# Mutating a nanobody against an actinomycete SGNH/GDSL hydrolase

A surface that mixes hydrocarbon, exposed backbone and charge poses an awkward chemical problem: a binder has to cover the nonpolar parts without stranding the polar groups beside them. The site considered here, on an SGNH/GDSL hydrolase family protein from Actinomycetes, was of this kind, and the binder was a 126-residue nanobody.

Target sequence: MIRRAHDHGLQALGATILPFEGDSLGFYTPEREAARQALNRWIRTSGAYDGVVDFDAAVRDPQHPGRLLAAYDSGDGLHPNDAGMAAMAQAFPLKLLRR

Starting nanobody: EVQLVESGGGLVQPGGSLRLSCAASGRSFSTYNMAWFRQAPGQEREFVAGISQTGYFTLYADSVRGRFTNSRDNSKNTLYLQMNSLRAEDTAVYYCAALGGDDVRRVIRAENIDYWGQGTLVTVSS

Predicted structure:
Amino acid sequence: MIRRAHDHGLQALGATILPFEGDSLGFYTPEREAARQALNRWIRTSGAYDGVVDFDAAVRDPQHPGRLLAAYDSGDGLHPNDAGMAAMAQAFPLKLLRR
Amino acid sequence: EVQLVESGGGLVQPGGSLRLSCAASGRSFSTYNMAWFRQAPGQEREFVAGISQTGYFTLYADSVRGRFTNSRDNSKNTLYLQMNSLRAEDTAVYYCAALGGDDVRRVIRAENIDYWGQGTLVTVSS
Repeated sequence: MIRRAHDHGLQALGATILPFEGDSLGFYTPEREAARQALNRWIRTSGAYDGVVDFDAAVRDPQHPGRLLAAYDSGDGLHPNDAGMAAMAQAFPLKLLRR
Repeated sequence: EVQLVESGGGLVQPGGSLRLSCAASGRSFSTYNMAWFRQAPGQEREFVAGISQTGYFTLYADSVRGRFTNSRDNSKNTLYLQMNSLRAEDTAVYYCAALGGDDVRRVIRAENIDYWGQGTLVTVSS
């Protein structure tokens, strides 16, 4: 995917995966959280992307990083509410300068 | 309205690491998108890394992806550039840059920069 985007002159952006501890569907396990953190670390630091939008950091609870911030939680531990969606939308990718 | 002072430059061996800092004085650091540029002798300033006002979006030049990480601490009015796996081609004067205004449509280009620092020299040599 990323090589194909670069072959066509496109920019590739990575986005981190939102937390889901306490989700109403019961998908959370400690193993899945460890996997999410490992994947997010790779997204942030691997160099695979031209830029990274850190949605996880934007909406997580800093005291409990596996959970959405309560003010942003729609109530199911999984989907952001309107305020959480606004916080995510306020992230705006900066374009890379060309010479 | 804002003054930028870079520090942390120096001589380092290839493969080494260096961390640059950019201290901002004045109000409103958190309202600026920030960037690092660099200039090697005989070259124009080139974009290195960008970071949004909140720090939640980061962008890198192809030549530094995976090696450099920019970050900011708005409580300390400071921008950072962690440079790992340094190469001779990274030798340059590194500049801190601030870009104000609506970042939804702004492009990080040298001609769009509102404030520049004075630069700090990084030399990568064995």

Every structure and binding verdict below came from computation, and none from experiment. Residues are numbered sequentially along each chain, without an antibody numbering scheme.

In the starting model, binder Tyr56, Thr58 and Tyr60 formed backbone hydrogen bonds with target Asp54, Val52 and Asp50, respectively, running CDR2 and the adjoining framework alongside a target strand. Binder Phe57 lay among nonpolar residues, framework Arg65 formed a salt bridge with target Asp50, and CDR3 reached target Phe92, Leu94 and Lys95. In each round, a script mutated the best design so far, the incumbent, and the variant was compared with it.

## Round 1: Arg109His

Arg109His, in CDR3, was predicted to boost binding and gave a new incumbent. The arginine had only grazed target Arg98, and the histidine found no lasting partner, but the nanobody shifted. Binder Asp102 gained a salt bridge to target Lys95, and binder Arg105 hydrogen-bonded to the backbone of target Lys95 and Arg98, while binder Phe57 left target Pro93. The benefit was probably indirect, perhaps from removing a positive charge near a basic stretch of the target.

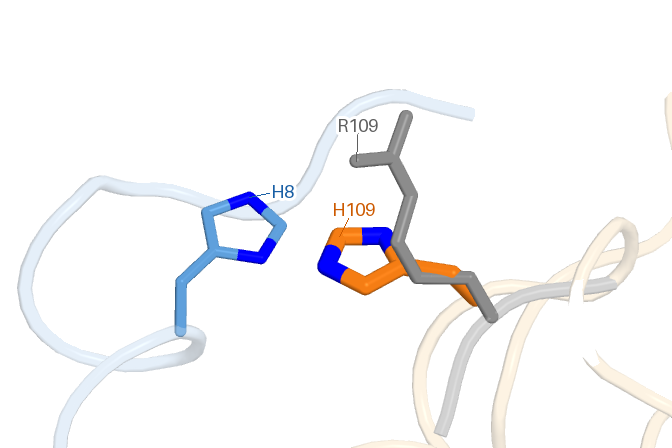
Arg109His near target His8, with the old binder laid onto the new pose, the old side chain gray, the new one orange and target residues blue. Dashes in these pictures mark polar contacts in a single prediction; the description keeps to bonds found in a majority of the models.

## Round 2: Phe57Tyr

With Phe57Tyr, in CDR2, computed binding went down sharply. The phenylalanine had nestled among target Leu10, Leu13, Gly51, Val52, Val53, Phe92 and Leu96, whereas the variant could not be placed reliably. The added hydroxyl presumably found neither room nor a hydrogen-bond partner in this greasy pocket.

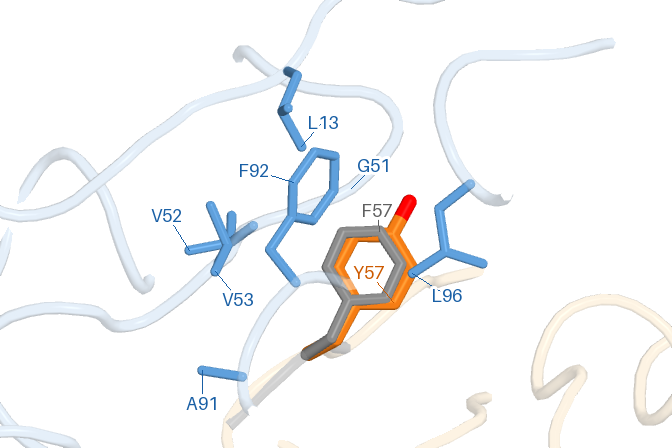
Phe57Tyr with target Leu13, Val52, Val53, Phe92 and Leu96.

## Round 3: Tyr56Gly + Phe57Leu + Leu59Phe + His109Tyr

Tyr56Gly + Phe57Leu + Leu59Phe + His109Tyr was predicted to diminish binding. Binder Gly56 kept the backbone bond to target Asp54 but gave up the ring's contacts with target Ala57, Ala58 and Ala91. Binder Leu57 reached only target Leu10 and Phe92, binder Phe59 rested on target Leu10, and binder Tyr109 brushed target Arg4. Binder Arg105 also lost its hydrogen bonds. Reduced nonpolar burial was a plausible cause, though no mutation was isolated.

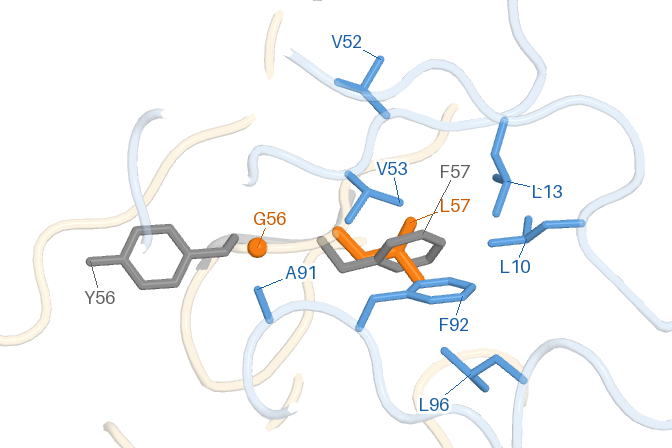
Phe57Leu and Tyr56Gly with target Leu10, Val53, Ala91 and Phe92.

## Round 4: Tyr56Ala + Phe57Met + Arg105Thr + Ile108Met

Computed binding fell steeply with Tyr56Ala + Phe57Met + Arg105Thr + Ile108Met, and no dependable complex emerged. Both CDR2 rings at the interface were gone, as was the arginine that had bonded to the backbone of target Lys95 and Arg98. Binder Ile108 had merely skimmed target His8. Weakening both loops together may have left too little anchorage.

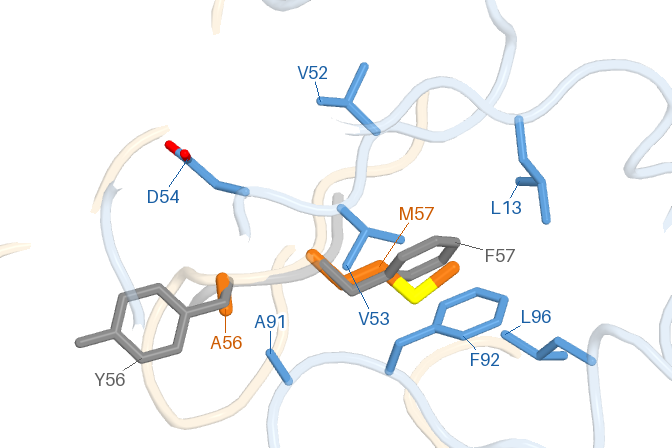
Phe57Met and Tyr56Ala with target Leu13, Val53, Asp54 and Phe92.

## Round 5: Tyr56Leu + Phe57Tyr + Leu59Ile + Asp102Glu

Tyr56Leu + Phe57Tyr + Leu59Ile + Asp102Glu brought a large drop in computed binding and left the docking uncertain. The set removed the ring covering the target alanines and lengthened the acid that had paired with target Lys95. However, Phe57Tyr had been as damaging alone, so little could be inferred about its companions.

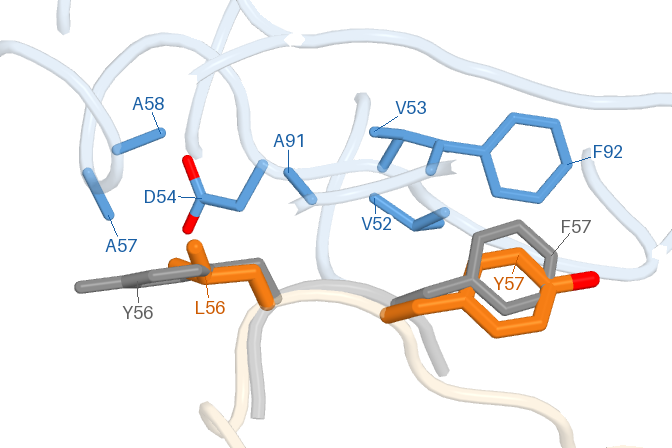
Phe57Tyr and Tyr56Leu with target Val53, Ala57, Ala58 and Phe92.

## Round 6: Asp102Thr + Asp103Asn + Arg105Tyr + His109Asn

The CDR3 set Asp102Thr + Asp103Asn + Arg105Tyr + His109Asn was predicted to diminish binding greatly, and yielded no trustworthy placement. Both binder aspartates had lain against target Lys95, with Asp102 forming the salt bridge. Neutralizing them, while also removing the hydrogen bonds of binder Arg105, may have loosened the loop's hold.

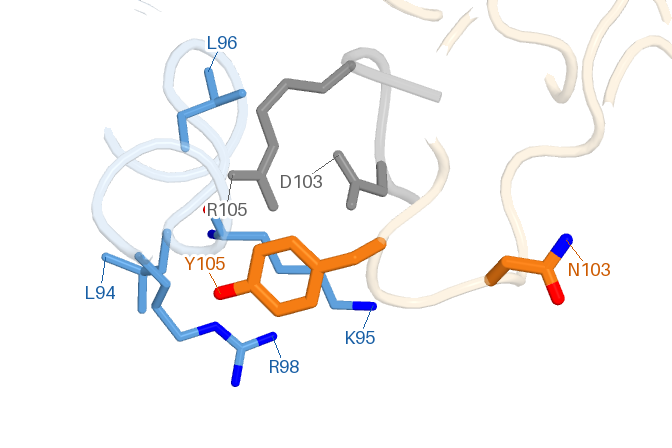
Arg105Tyr and Asp103Asn with target Leu94, Lys95, Leu96 and Arg98, the variant laid onto the earlier pose.

## Round 7: Phe57His

Phe57His sent computed binding far down, with the nanobody's position unresolved. Histidine kept an aromatic ring but offered polar nitrogens to the pocket around target Val53 and Phe92. As with tyrosine, aromaticity alone was apparently insufficient.

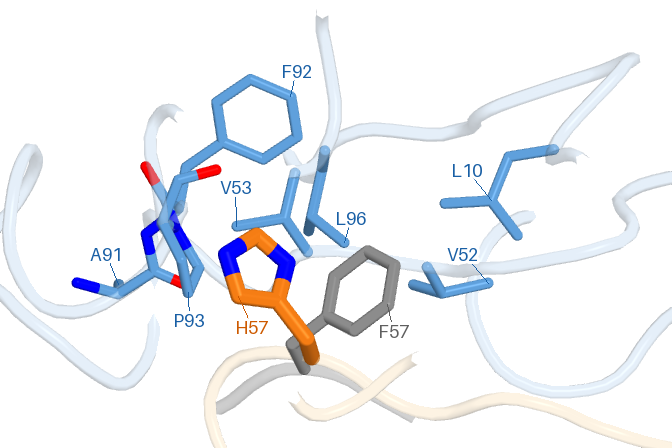
Phe57His with target Leu10, Val53, Phe92 and Leu96, the variant laid onto the earlier pose.

## Round 8: Tyr56Trp + Val104Leu

Under Tyr56Trp + Val104Leu, computed binding dropped heavily and no credible arrangement was found. Binder Tyr56 had covered target Ala57, Ala58 and Ala91, while binder Val104 had scarcely reached target Leu96. Both replacements were bulkier, and either might have crowded the interface.

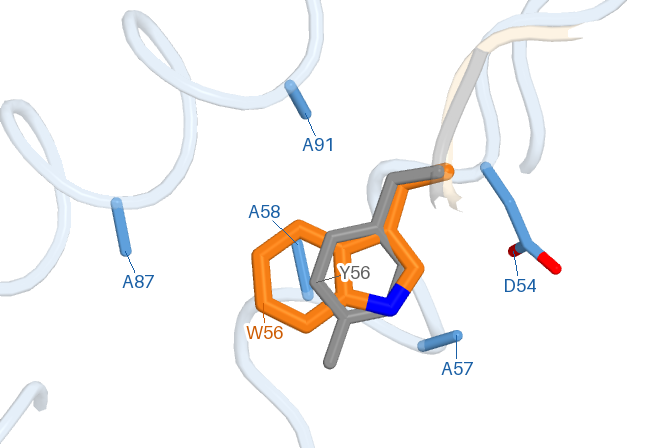
Tyr56Trp with target Asp54, Ala57, Ala58 and Ala91.

## Round 9: Tyr56Glu + Phe57Glu

Tyr56Glu + Phe57Glu was predicted to diminish binding severely. The variant could not be docked with confidence. Carboxylates are costly to strip of water, and neither the target's alanine patch nor its nonpolar pocket seemed able to compensate. Target Asp54 may have added repulsion.

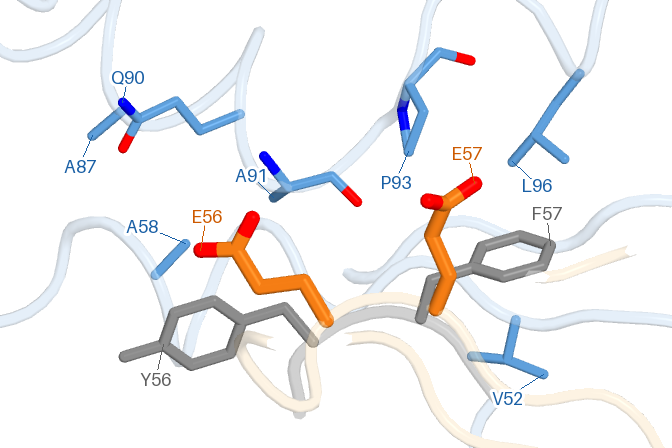
Phe57Glu and Tyr56Glu with target Val52, Ala58, Ala91 and Leu96, the variant laid onto the earlier pose.

## Round 10: Phe57Met + His109Arg

Computed binding went down with Phe57Met + His109Arg. In a shifted pose, binder Met57 met target Leu13, Val53, Phe92, Pro93 and Leu94, and binder Arg109 leaned on target Leu97. Starting contacts returned, from binder Asn33 to target Leu94 and binder Phe47 to target Leu96, but the salt bridge to target Lys95 disappeared, as did bonds from binder Arg65 to the backbone of target Ala48 and Tyr49. Undoing round 1 may account for part of the loss.

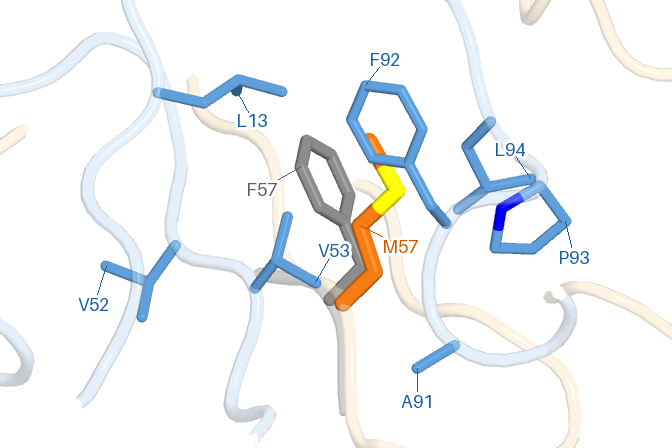
Phe57Met with target Leu13, Val53, Phe92, Pro93 and Leu94.

## Round 11: Tyr56Phe + Phe57Leu + Leu59Ile + Ile108Lys

With Tyr56Phe + Phe57Leu + Leu59Ile + Ile108Lys, computed binding went up, and this variant became the incumbent. Binder Phe56 preserved the tyrosine's contacts, suggesting that the hydroxyl was dispensable. Binder Leu57 settled against target Val53 and Phe92, binder Ile59 firmed up a marginal contact with target Leu10, and binder Lys108 approached target Gly9.

Target Asp50 lost both an unfavorable neighbor, binder Asp62, and its salt bridge with binder Arg65, while binder Arg105 released the backbone of target Lys95. No single mutation could be credited, but the contrast with round 3 suggested that Leu57 depended on its surroundings.

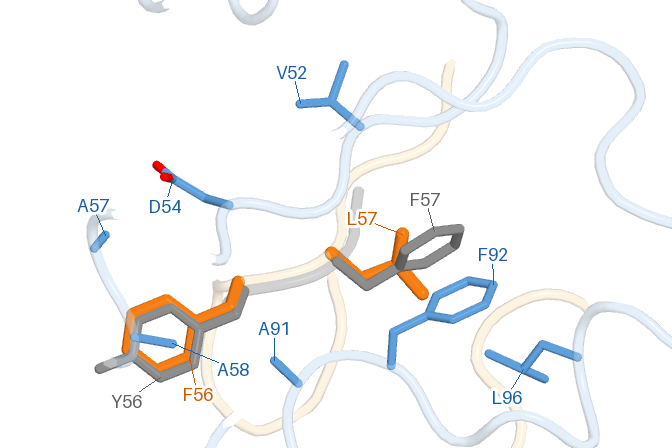
Phe57Leu and Tyr56Phe with target Asp54, Ala57, Ala58, Ala91 and Phe92.

## Round 12: Thr58Ile + Ile59Pro + Asp103Asn + Glu111Leu

Thr58Ile + Ile59Pro + Asp103Asn + Glu111Leu lowered computed binding drastically, leaving no reliable model. Binder Thr58 had paired with the backbone of target Val52, and binder Ile59 had touched target Leu10, while the two CDR3 acids had made little or no contact. Proline, which restricts the backbone and lacks an amide hydrogen, was the likeliest suspect within this strand pairing.

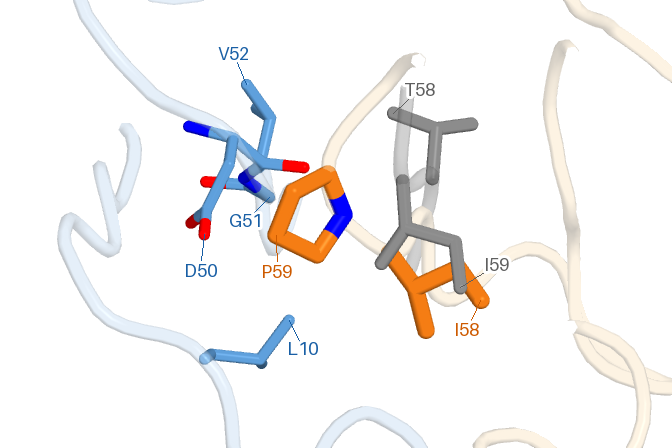
Ile59Pro and Thr58Ile with target Leu10, Asp50, Gly51 and Val52, the variant laid onto the earlier pose.

## Round 13: Arg105Tyr

Arg105Tyr left computed binding essentially unchanged, and the incumbent stood. The tyrosine retained the arginine's contact with target Leu96 but lost the hydrogen bond to that residue's backbone. In this design, neither that bond nor the positive charge appeared essential.

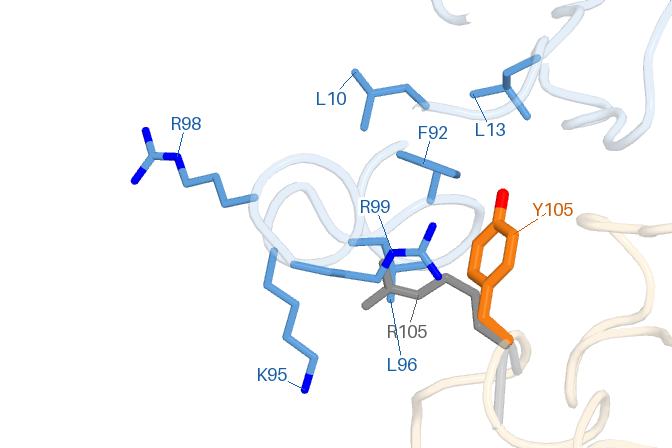
Arg105Tyr with target Leu10, Lys95, Leu96 and Arg98.

## Round 14: Thr58Met

Thr58Met was predicted to boost binding and was carried forward. The backbone bond to target Val52 persisted, and binder framework residue Thr69 gained a contact with target Thr45. The methionine itself acquired no new partner, so the contacts did not clearly explain the gain.

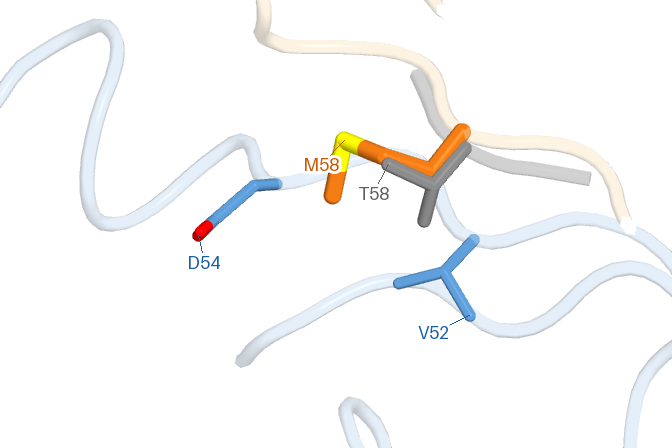
Thr58Met with target Val52 and Asp54.

## Round 15: Arg105Leu + Val107Thr

Computed binding rose with Arg105Leu + Val107Thr, and both mutations entered the incumbent. Binder Leu105 lay against target Leu10 and Leu96, as the arginine by then had, but without its hydrogen bond. Binder position 107 had no steady partner before or after, and the contact with target Thr45 lapsed. Leucine may have suited these nonpolar neighbors better, although a contribution from the threonine could not be excluded.

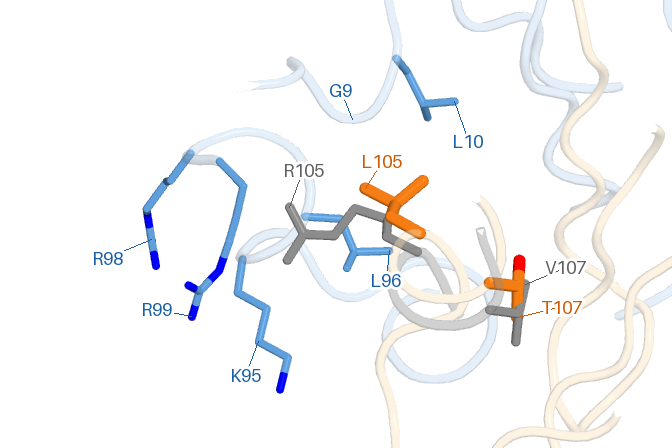
Arg105Leu and Val107Thr with target Gly9, Leu10, Lys95 and Leu96.

## Round 16: Leu57Ile

Leu57Ile was predicted to diminish binding substantially. The isoleucine still touched target Phe92 but exchanged target Val53 for Ala91, while binder Met58 gained contact with target Val52. Because the two side chains are isomers, shape was the probable cause: branching next to the backbone may have kept the isoleucine from seating properly.

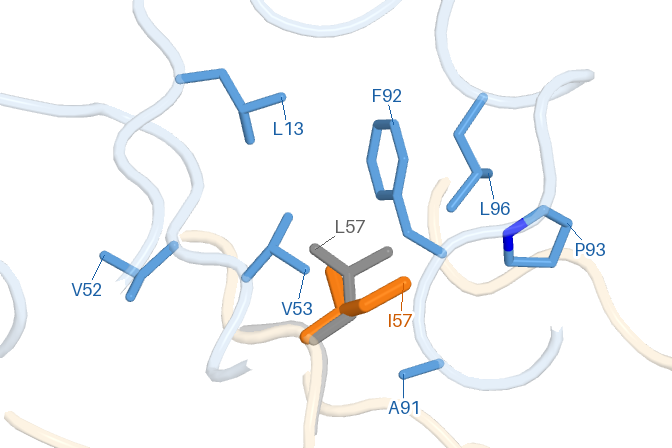
Leu57Ile with target Val53, Ala91 and Phe92.

## Round 17: Leu57Asn

Computed binding plunged with Leu57Asn, and the pose became indeterminate. Asparagine resembles leucine in outline but would present an amide to target Val53 and Phe92. The result again suggested that this pocket disfavored polar groups.

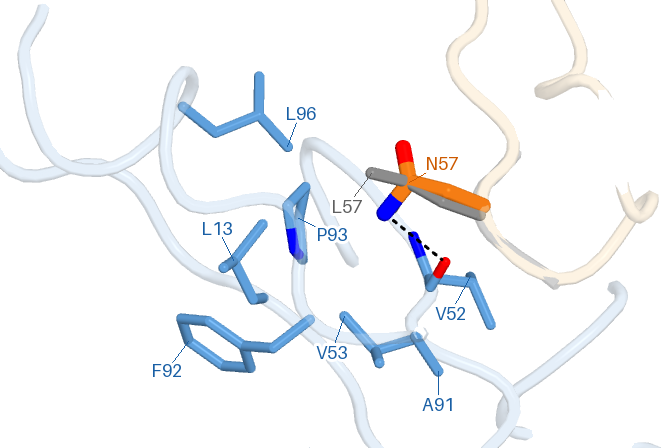
Leu57Asn with target Leu13, Val53, Phe92 and Leu96.

## Round 18: Leu57Met + Lys108Leu

Leu57Met + Lys108Leu drove computed binding far down. Binder Met57 kept the contacts with target Val53 and Phe92, but binder Leu108 lost the hydrogen bond that the incumbent's lysine made to the backbone of target Gly9. That loss, methionine's greater flexibility, or both could have been responsible.

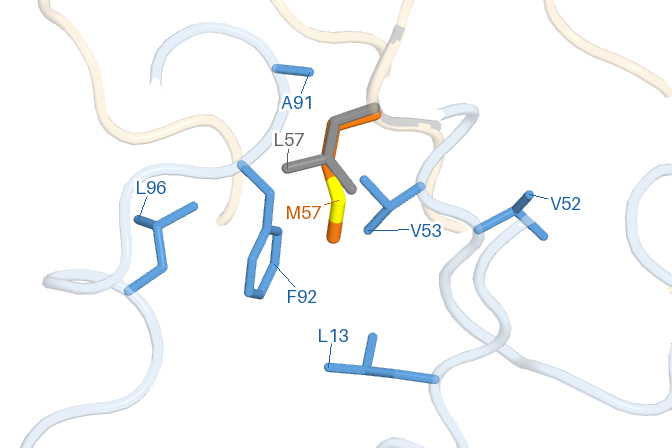
Leu57Met with target Leu13, Val53, Phe92 and Leu96.

## Round 19: Phe56Tyr + Leu57Ile

For Phe56Tyr + Leu57Ile, computed binding was much lower. Binder Tyr56 reproduced the phenylalanine's contacts, while binder Ile57 again traded target Val53 for Ala91. Round 16 had shown that the isoleucine alone sufficed for a large decline, and restoring the hydroxyl did not rescue it.

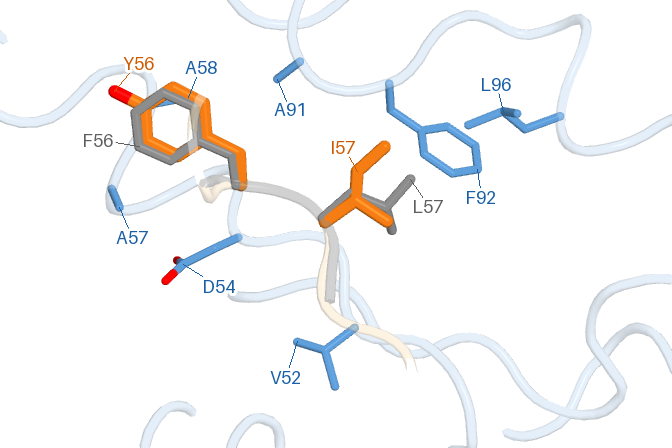
Phe56Tyr and Leu57Ile with target Asp54, Ala57, Ala58, Ala91 and Phe92.

## The resulting design

The best design was that of round 15, carrying Tyr56Phe + Phe57Leu + Thr58Met + Leu59Ile + Arg105Leu + Val107Thr + Ile108Lys + Arg109His. Its computed binding was far above that of the start, and its interface was modelled with confidence.

Final nanobody: EVQLVESGGGLVQPGGSLRLSCAASGRSFSTYNMAWFRQAPGQEREFVAGISQTGFLMIYADSVRGRFTNSRDNSKNTLYLQMNSLRAEDTAVYYCAALGGDDVLRTKHAENIDYWGQGTLVTVSS

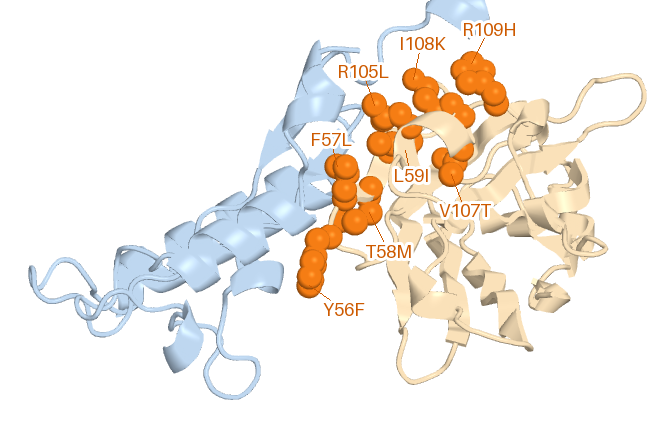
The final complex, with the target pale blue, the binder pale orange and side chains that differ from the start as orange spheres.

## What this target wants from a binder

The predictions favored a strand-like pairing of binder residues 56, 58 and 60 with the backbone of target Asp54, Val52 and Asp50, dressed with well-fitted nonpolar side chains. Phenylalanine or tyrosine at binder position 56 covered target Ala57, Ala58 and Ala91. Position 57 was the most demanding, with leucine, or earlier phenylalanine, fitting against target Val53 and Phe92. Methionine was preferred to threonine at 58, and in the best design binder Ile59 and Leu105 met target Leu10, with Leu105 also reaching target Leu96.

Polar contacts bordered this core. Binder Arg65 bonded to the backbone of target Gly47, Ala48 and Tyr49, binder Asp102 paired with target Lys95, and binder Lys108 bonded to target Gly9, though none was tested alone. Histidine was favored over arginine at binder position 109, apparently indirectly. Binder Asp62 again lay near target Asp50, a like-charge pairing that was never mutated.

The predictions argued most clearly against polar groups or isoleucine at binder position 57. With less certainty, since other mutations accompanied them, they also disfavored methionine there, small, acidic or oversized side chains at 56, proline at 59 and loss of the acid at 102.